How does a small protein grip a surface where greasy side chains lie among charged and polar groups, and where helices border a loop with backbone open to hydrogen bonding? Covering the greasy parts is favorable, but each polar group that loses its water needs a new partner. This is the problem posed to a nanobody (VHH) by a PRD domain-containing protein from Enterococcus.

The target sequence, possibly one domain of the protein: MIEKKLDILKESNVITEETKQFVLSVSKYLMEKQVIDSEEHLDMFLTHLAMADARQKKNEPVAGMDEMILSQIQNDEKLDQSKELWKELSQYSSTEFSADERWFVYMHIINILNKEN

The starting nanobody: QVQLQESGGGLVQPGGSLRLSCAASGFTFSEYAMYWVRQAPEKGLEWVSTILYGGGFAYYKDSVKGRFTVSRDNAKNTLYLQMNSLKPEDAAQYYCAKAPEIDGFLRKGELPLLYRGQGTQVTVSS

Structure prediction before any mutation:
Amino acid sequence: MIEKKLDILKESNVITEETKQFVLSVSKYLMEKQVIDSEEHLDMFLTHLAMADARQKKNEPVAGMDEMILSQIQNDEKLDQSKELWKELSQYSSTEFSADERWFVYMHIINILNKEN
Amino acid sequence: QVQLQESGGGLVQPGGSLRLSCAASGFTFSEYAMYWVRQAPEKGLEWVSTILYGGGFAYYKDSVKGRFTVSRDNAKNTLYLQMNSLKPEDAAQYYCAKAPEIDGFLRKGELPLLYRGQGTQVTVSS
């Protein structure tokens, strides 16, 4: 599922082969660690990573997260865990994500780590 | 074509409760974080609550935390806001909203750009 979506994005020149390989490595890592309990949540996160990595490679900065929402995430009990996970995942990327992009990544990871619902 | 239709507003006394609903169509509802925003007369749009895709986690403006609960039913493409212990300052037009991009998260300056329905009026008066 995710690989076909990434192929479409690559064929449309939205992402590079390098970005595709980064996202696939993250997918494998998360599956091997059994962090994910929903393929849908994994697909949403991986799609975000692909688009964010592409933005880094194109030097296309985006506005950061809304300040009111950011203040709620800064107090989330799983924020530290999300930062530690990102430290492991970012090793697969050839680019360094900006601080603004990392906050969106943390929000996605927090959602993945929440298994309620 | 994105469509959002809010309902469930009305007149309630302070301390009362209302449940808002939002029917969504024209996009893959389950893939987006969804928002409740509100606008009181002569005021700008104000963020109230966010619920993440899959319904797993929610965030609230401090002044409504503990009183409001956002939820979603992805099978019915419906977003809800349960509002308890309503106060006069909660009176506003309430809107269901989504960000314009697939990642669905609200960025600085995007609040006025959110795709919104027509809204539903919540009035709190004695």

Nothing here is measured in a lab: the structures are predicted, and each effect is judged from the model's assessment of the interface. Residues are numbered sequentially along each chain, without an antibody numbering scheme. The steps form a ranked series of nanobody variants, each made from and compared with the best design so far.

What does E31->I do in CDR1? It is predicted to be severely damaging. The binder's E31 rests against target M44, and with isoleucine the model cannot place the nanobody reliably. A hydrophobic residue might seem a natural neighbor for methionine, but the result suggests that glutamate's charge or its flexible, unbranched stem matters here. E31 stays.

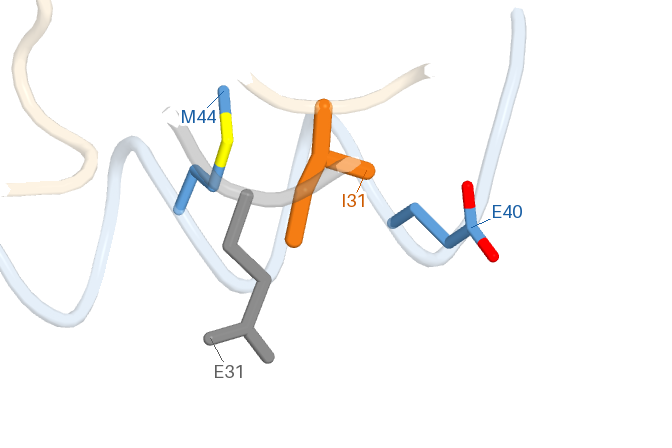
E31->I with target E40 and M44, showing, as in all close-ups, the old side chain in gray, the new one in orange and target residues in blue. Each close-up shows one of several predicted models, with close polar atoms joined by dashes; the description keeps to bonds found in a majority of the models.

How does E31->M + L52->Y + L106->V fare, with one mutation in each CDR? This variant is far less likely to bind, by the model. Beforehand, binder E31 touches target M44, and binder L52 lies on target M107 and N111. Binder L106 meets target D66 and I69 and pairs its backbone with that of D66. The variant has no trustworthy placement, so no single mutation can be blamed, and all three are dropped.

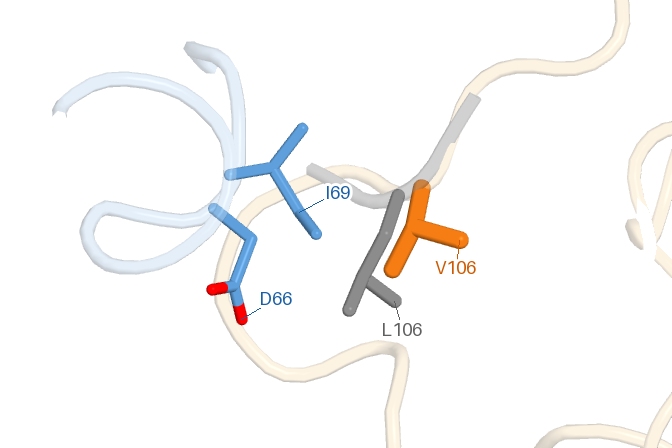
L106->V with target D66 and I69.

What follows from F57->L in CDR2? Predicted binding is improved. The phenylalanine contacts target D76, I110 and N114, whereas leucine sits against target I110 and N111. A smaller aliphatic group may fit this helix better and leave the acidic D76 freer to meet water. Although the backbone of binder Y53 loses its hydrogen bond to target N111, L57 is carried forward.

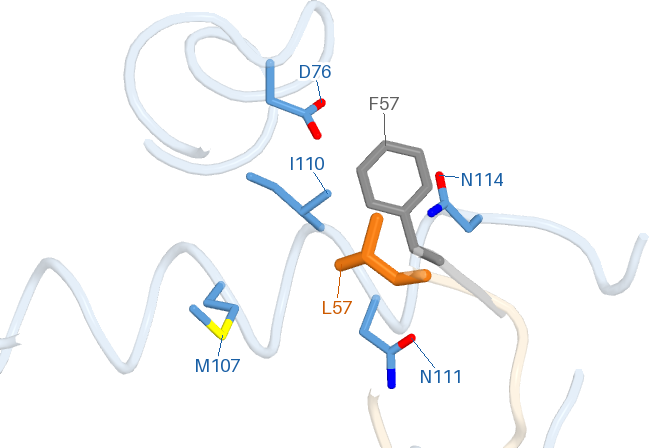
F57->L with target D76, M107, I110, N111 and N114.

What about E110->I in CDR3? The mutation is predicted to be advantageous. Neither side chain makes lasting contact with the target, but the interface shifts elsewhere. Binder Y53 now touches target H48 and regains its backbone hydrogen bond to target N111, and the backbone of binder G55 bonds to target N117. In exchange, binder W47 and D62 lose their contacts with target Q72, and binder Y59 loses its hydrogen bond to target D76. The benefit is probably indirect, through loop shape or overall charge. The isoleucine joins the best design so far.

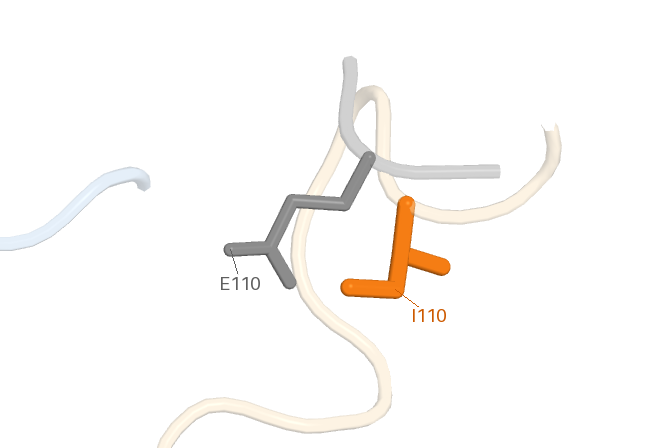
E110->I, with no target residue close enough to draw.

What happens with G104->S + P112->G + L113->S, all in CDR3? Predicted binding is essentially unchanged. None of these positions holds onto the target before or after, which may explain the indifference. Binder K108 stops resting against target G64 at no evident cost. The set is not adopted.

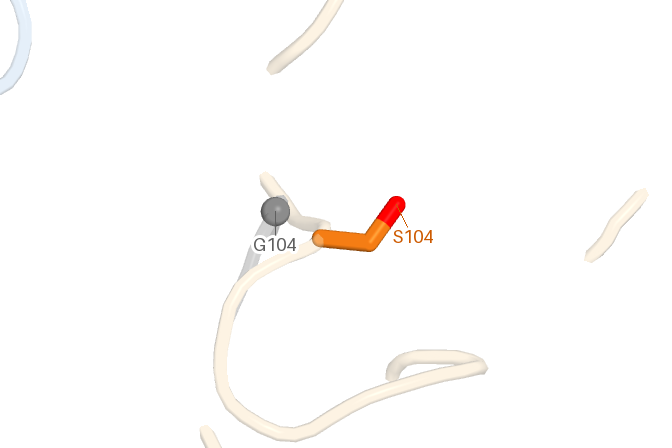
G104->S, with no target residue near enough to show.

How does the model respond to Y53->T + F105->H + L106->D, spanning CDR2 and CDR3? The variant is predicted to bind much worse. In the best design so far, binder Y53 lies against target H41, M44, H48 and H108 and hydrogen-bonds to H108. Binder F105 covers target M107 and H108, and binder L106 covers target I69 and M107. After the change, no dependable complex emerges. Trading so much nonpolar surface for polar groups plausibly undermines the interface, though each mutation's share is unknown. None is kept.

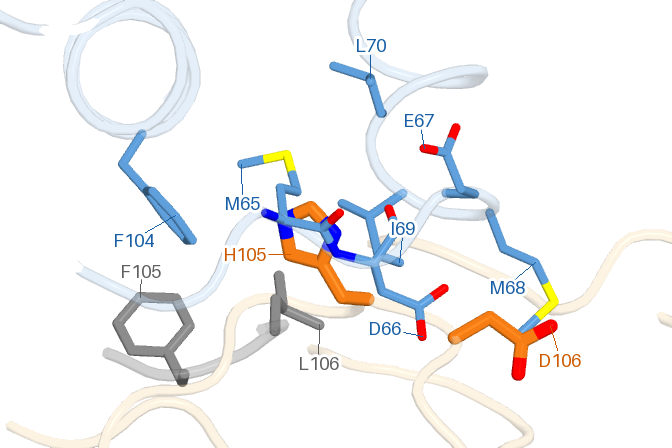
F105->H + L106->D, overlaid on the earlier design's pose, with target M65, D66, E67, M68, I69, L70 and F104.

What is the effect of E101->G in CDR3? It is predicted to be tolerated, with no clear gain. Neither glutamate nor glycine steadily engages the target, and the hydrogen bond lost between binder G55 and target N117 appears dispensable. The best design so far stands.

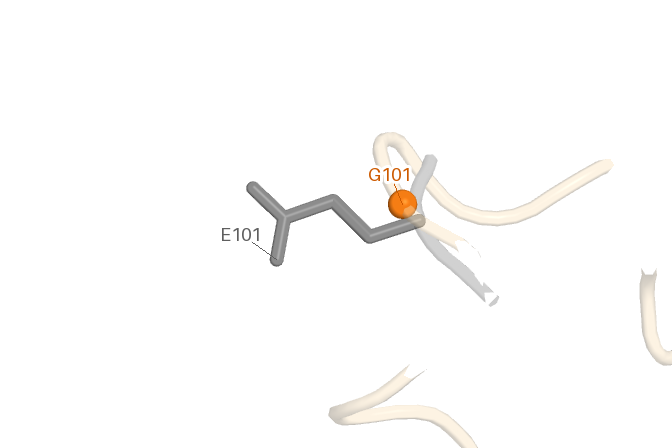
E101->G, with no target residue within drawing range.

What does G56->M do in CDR2? Predicted binding is sharply reduced. The glycine's backbone hydrogen-bonds to target N114. With methionine, the nanobody docks differently, and the new side chain only grazes target I8 and L9. Glycine fits tight spaces and adopts backbone angles that other residues find costly, and either property could be needed in this loop. G56 is retained.

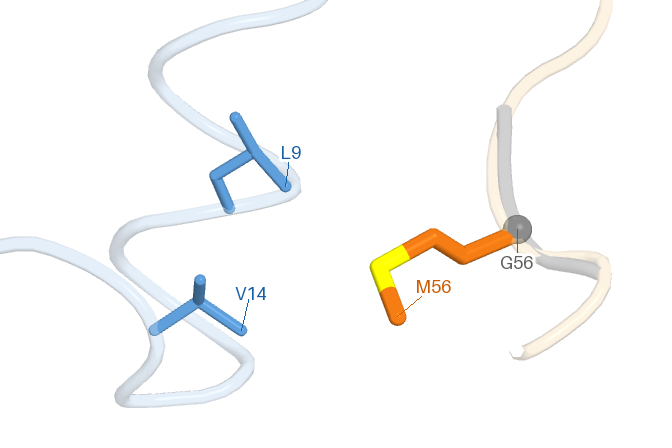
G56->M with target L9 and V14, the earlier binder overlaid on the variant's pose.

How does D103->Q in CDR3 compare? This design is less likely to bind, by the model. The aspartate hydrogen-bonds to target H48, touches target H48 and M51, and forms a salt bridge with target R55. Glutamine preserves only the interactions with H48. Binder Y53 also loses touch with H48, and the bond from binder G55 to target N117 disappears. The likeliest lesson is that a neutral amide can replace a carboxylate's hydrogen bond but not its attraction to arginine. D103 stays.

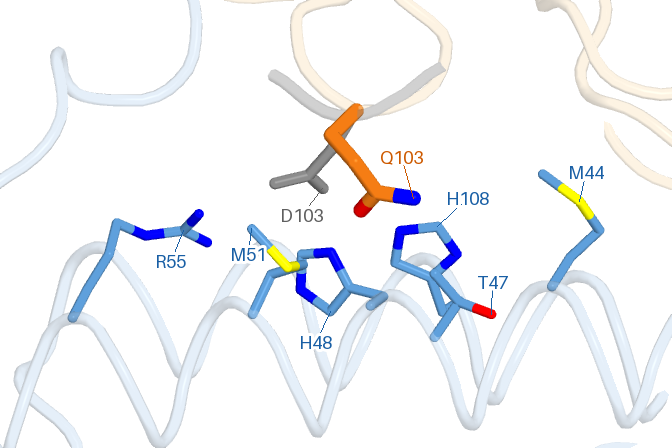
D103->Q with target M44, T47, H48, M51, R55 and H108.

What comes of L113->S in CDR3 by itself? The variant is predicted to bind about as well as the best design so far. Neither residue has a persistent target partner, so the leucine seems to add little to the interface. The bond from binder G55 to target N117 again drops out, and the serine is not carried forward.

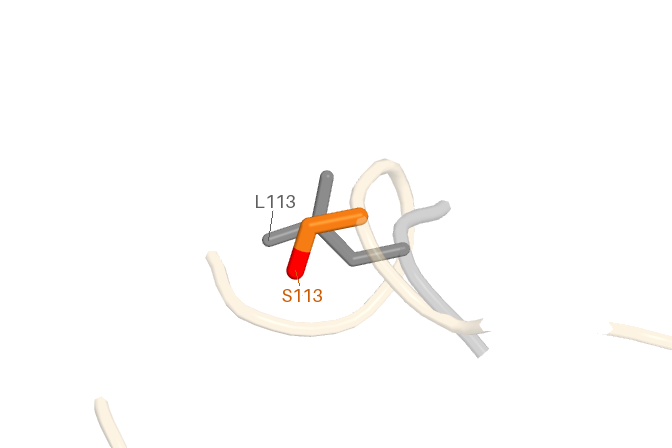
L113->S, with no target residue close enough to appear.

And P112->G by itself, in the same loop? Predicted binding is about the same. Replacing proline with glycine generally loosens a backbone, but neither residue keeps contact with the target here, and the only loss is once more the bond from binder G55 to target N117. The variant is set aside.

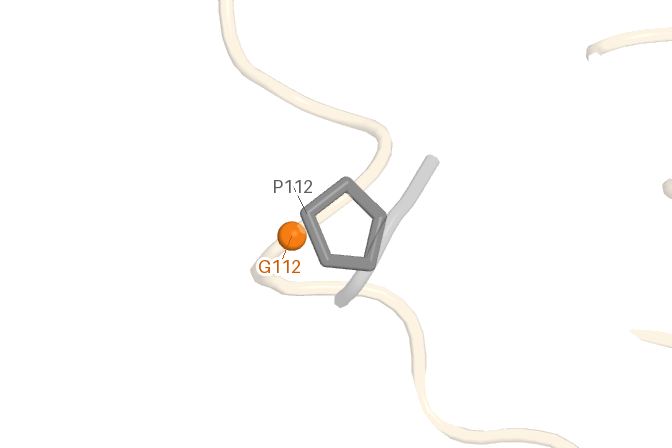
P112->G, with no target residue near enough to draw.

What happens when E101->G + G104->S + P112->G are combined in CDR3? The combination is predicted to bind better. The contacts do not explain why: none of the three positions steadily touches the target before or after, while binder G55 loses its bond to target N117 and binder K108 no longer leans on target G64. E101->G and P112->G are each neutral alone, and G104->S otherwise appears only in a neutral set, so none earns individual credit. A joint effect on loop shape is one possibility. All three enter the best design so far.

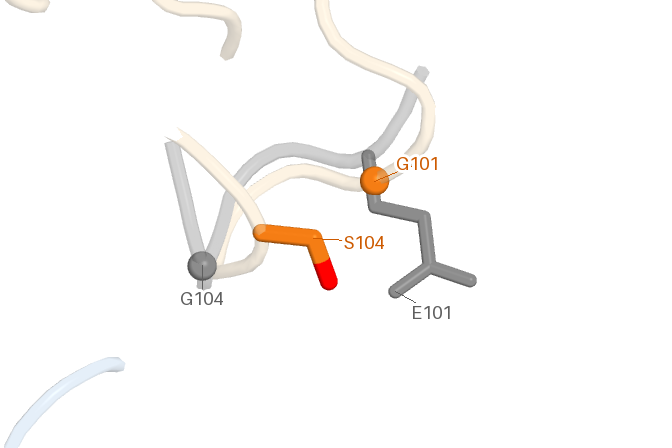
E101->G + G104->S, with no target residue close enough to show.

What does L106->H do in CDR3? It is predicted to be strongly damaging. Like leucine, histidine touches target I69 and M107 and keeps the backbone hydrogen bond with target D66. Elsewhere, binder I102 gains contact with target M44, and binder K108 shifts its packing from target M65 to G64. These small changes hardly account for so large a drop. A reasonable inference is that a polar ring is costly to bury between two hydrophobic side chains, even when it fits. L106 remains.

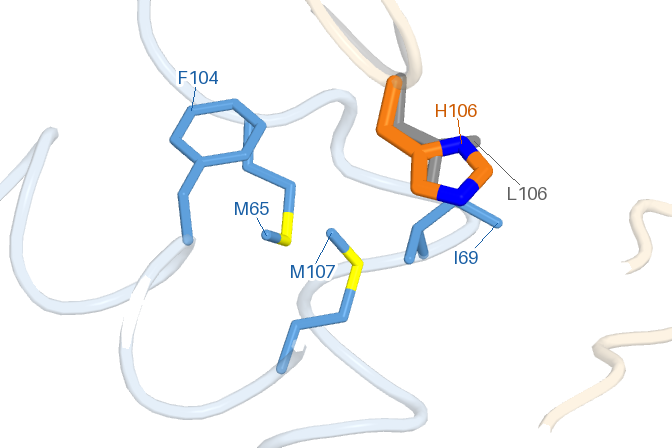
L106->H with target M65, I69, F104 and M107.

How does Y53->F fare in CDR2? Predicted binding is reduced. The tyrosine lies against target M44, H48 and H108, hydrogen-bonds to H108, and bonds through its backbone to target N111. Phenylalanine retains only the packing with M44 and H108. Binder L57 also loses its contact with target I110 and its backbone bond to N111, and binder D103 loses its hydrogen bond to H48. The hydroxyl thus seems to help seat the surrounding residues as well as its own ring. Y53 is kept.

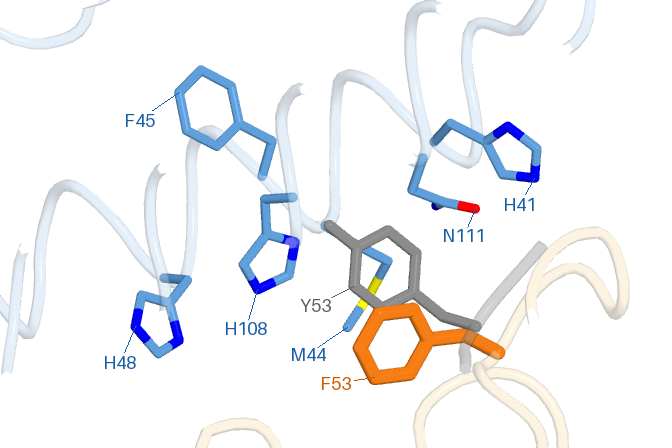
Y53->F with target H41, M44, F45, H48, H108 and N111.

What about the opposite exchange in CDR3, F105->Y? The variant is predicted to bind worse. Phenylalanine nestles against target M107 and H108, whereas tyrosine leaves both to touch and hydrogen-bond with target H48. The new bond apparently does not repay the lost packing, so F105 stays.

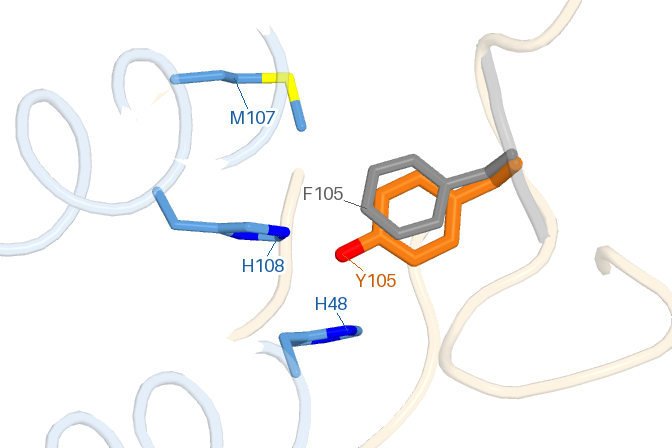
F105->Y with target H48, M107 and H108.

What is the effect of R107->L in CDR3? By the model, the nanobody becomes much less likely to bind. The arginine sits near target R55, another positive charge, but it also lies along target V62, A63 and F104 and hydrogen-bonds to the backbone of A63. With leucine, the nanobody takes a different pose, with this residue against target M107 and N111. Arginine's reach and hydrogen bonding appear to outweigh any repulsion, and R107 is retained.

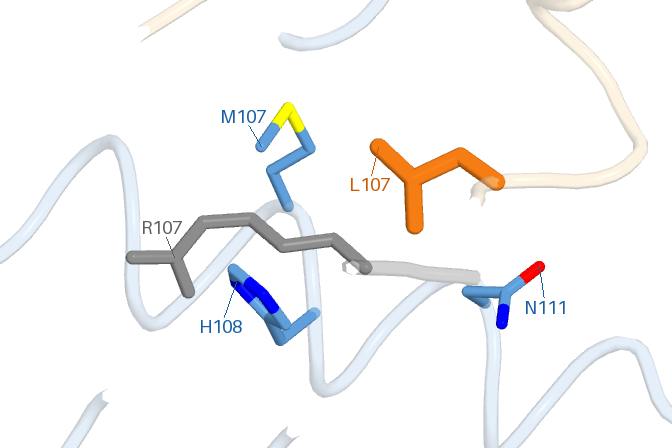
R107->L with target M107, H108 and N111, the earlier binder overlaid on the variant's pose.

The best design overall carries F57->L + E101->G + G104->S + E110->I + P112->G. It is predicted to bind far better than the start, and its interface is modelled with confidence.

Its sequence: QVQLQESGGGLVQPGGSLRLSCAASGFTFSEYAMYWVRQAPEKGLEWVSTILYGGGLAYYKDSVKGRFTVSRDNAKNTLYLQMNSLKPEDAAQYYCAKAPGIDSFLRKGILGLLYRGQGTQVTVSS

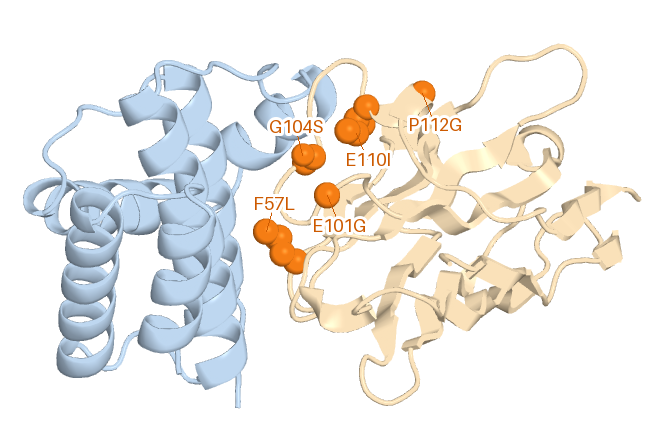
The whole final complex, with the target in pale blue, the binder in pale orange and the side chains that differ from the start as orange spheres.

Against this target, the predictions favor a nonpolar center with well-placed polar partners around it. Binder F105 and L106 cover the patch around target I69, M107 and H108, helped by binder L52 and Y59. In CDR2, the model prefers tyrosine at 53 to bond with target H108, glycine at 56, and leucine over phenylalanine at 57. It favors acidic residues at binder 31 and 103, which pair with target K5 and R55. Along the target's loop, it favors arginine at binder 107, flanked by backbone hydrogen bonds from binder 106 and 108 to target D66 and G64.

The predictions argue against adding polarity at binder 105 or 106, removing the hydroxyl at 53, adding bulk at 56, or neutralizing 31, 103 or 107. Binder positions 101, 104, 110, 112 and 113 have no steady target partner and leave the most room for variation, with isoleucine at 110 and the combination of G101, S104 and G112 predicted to be advantageous.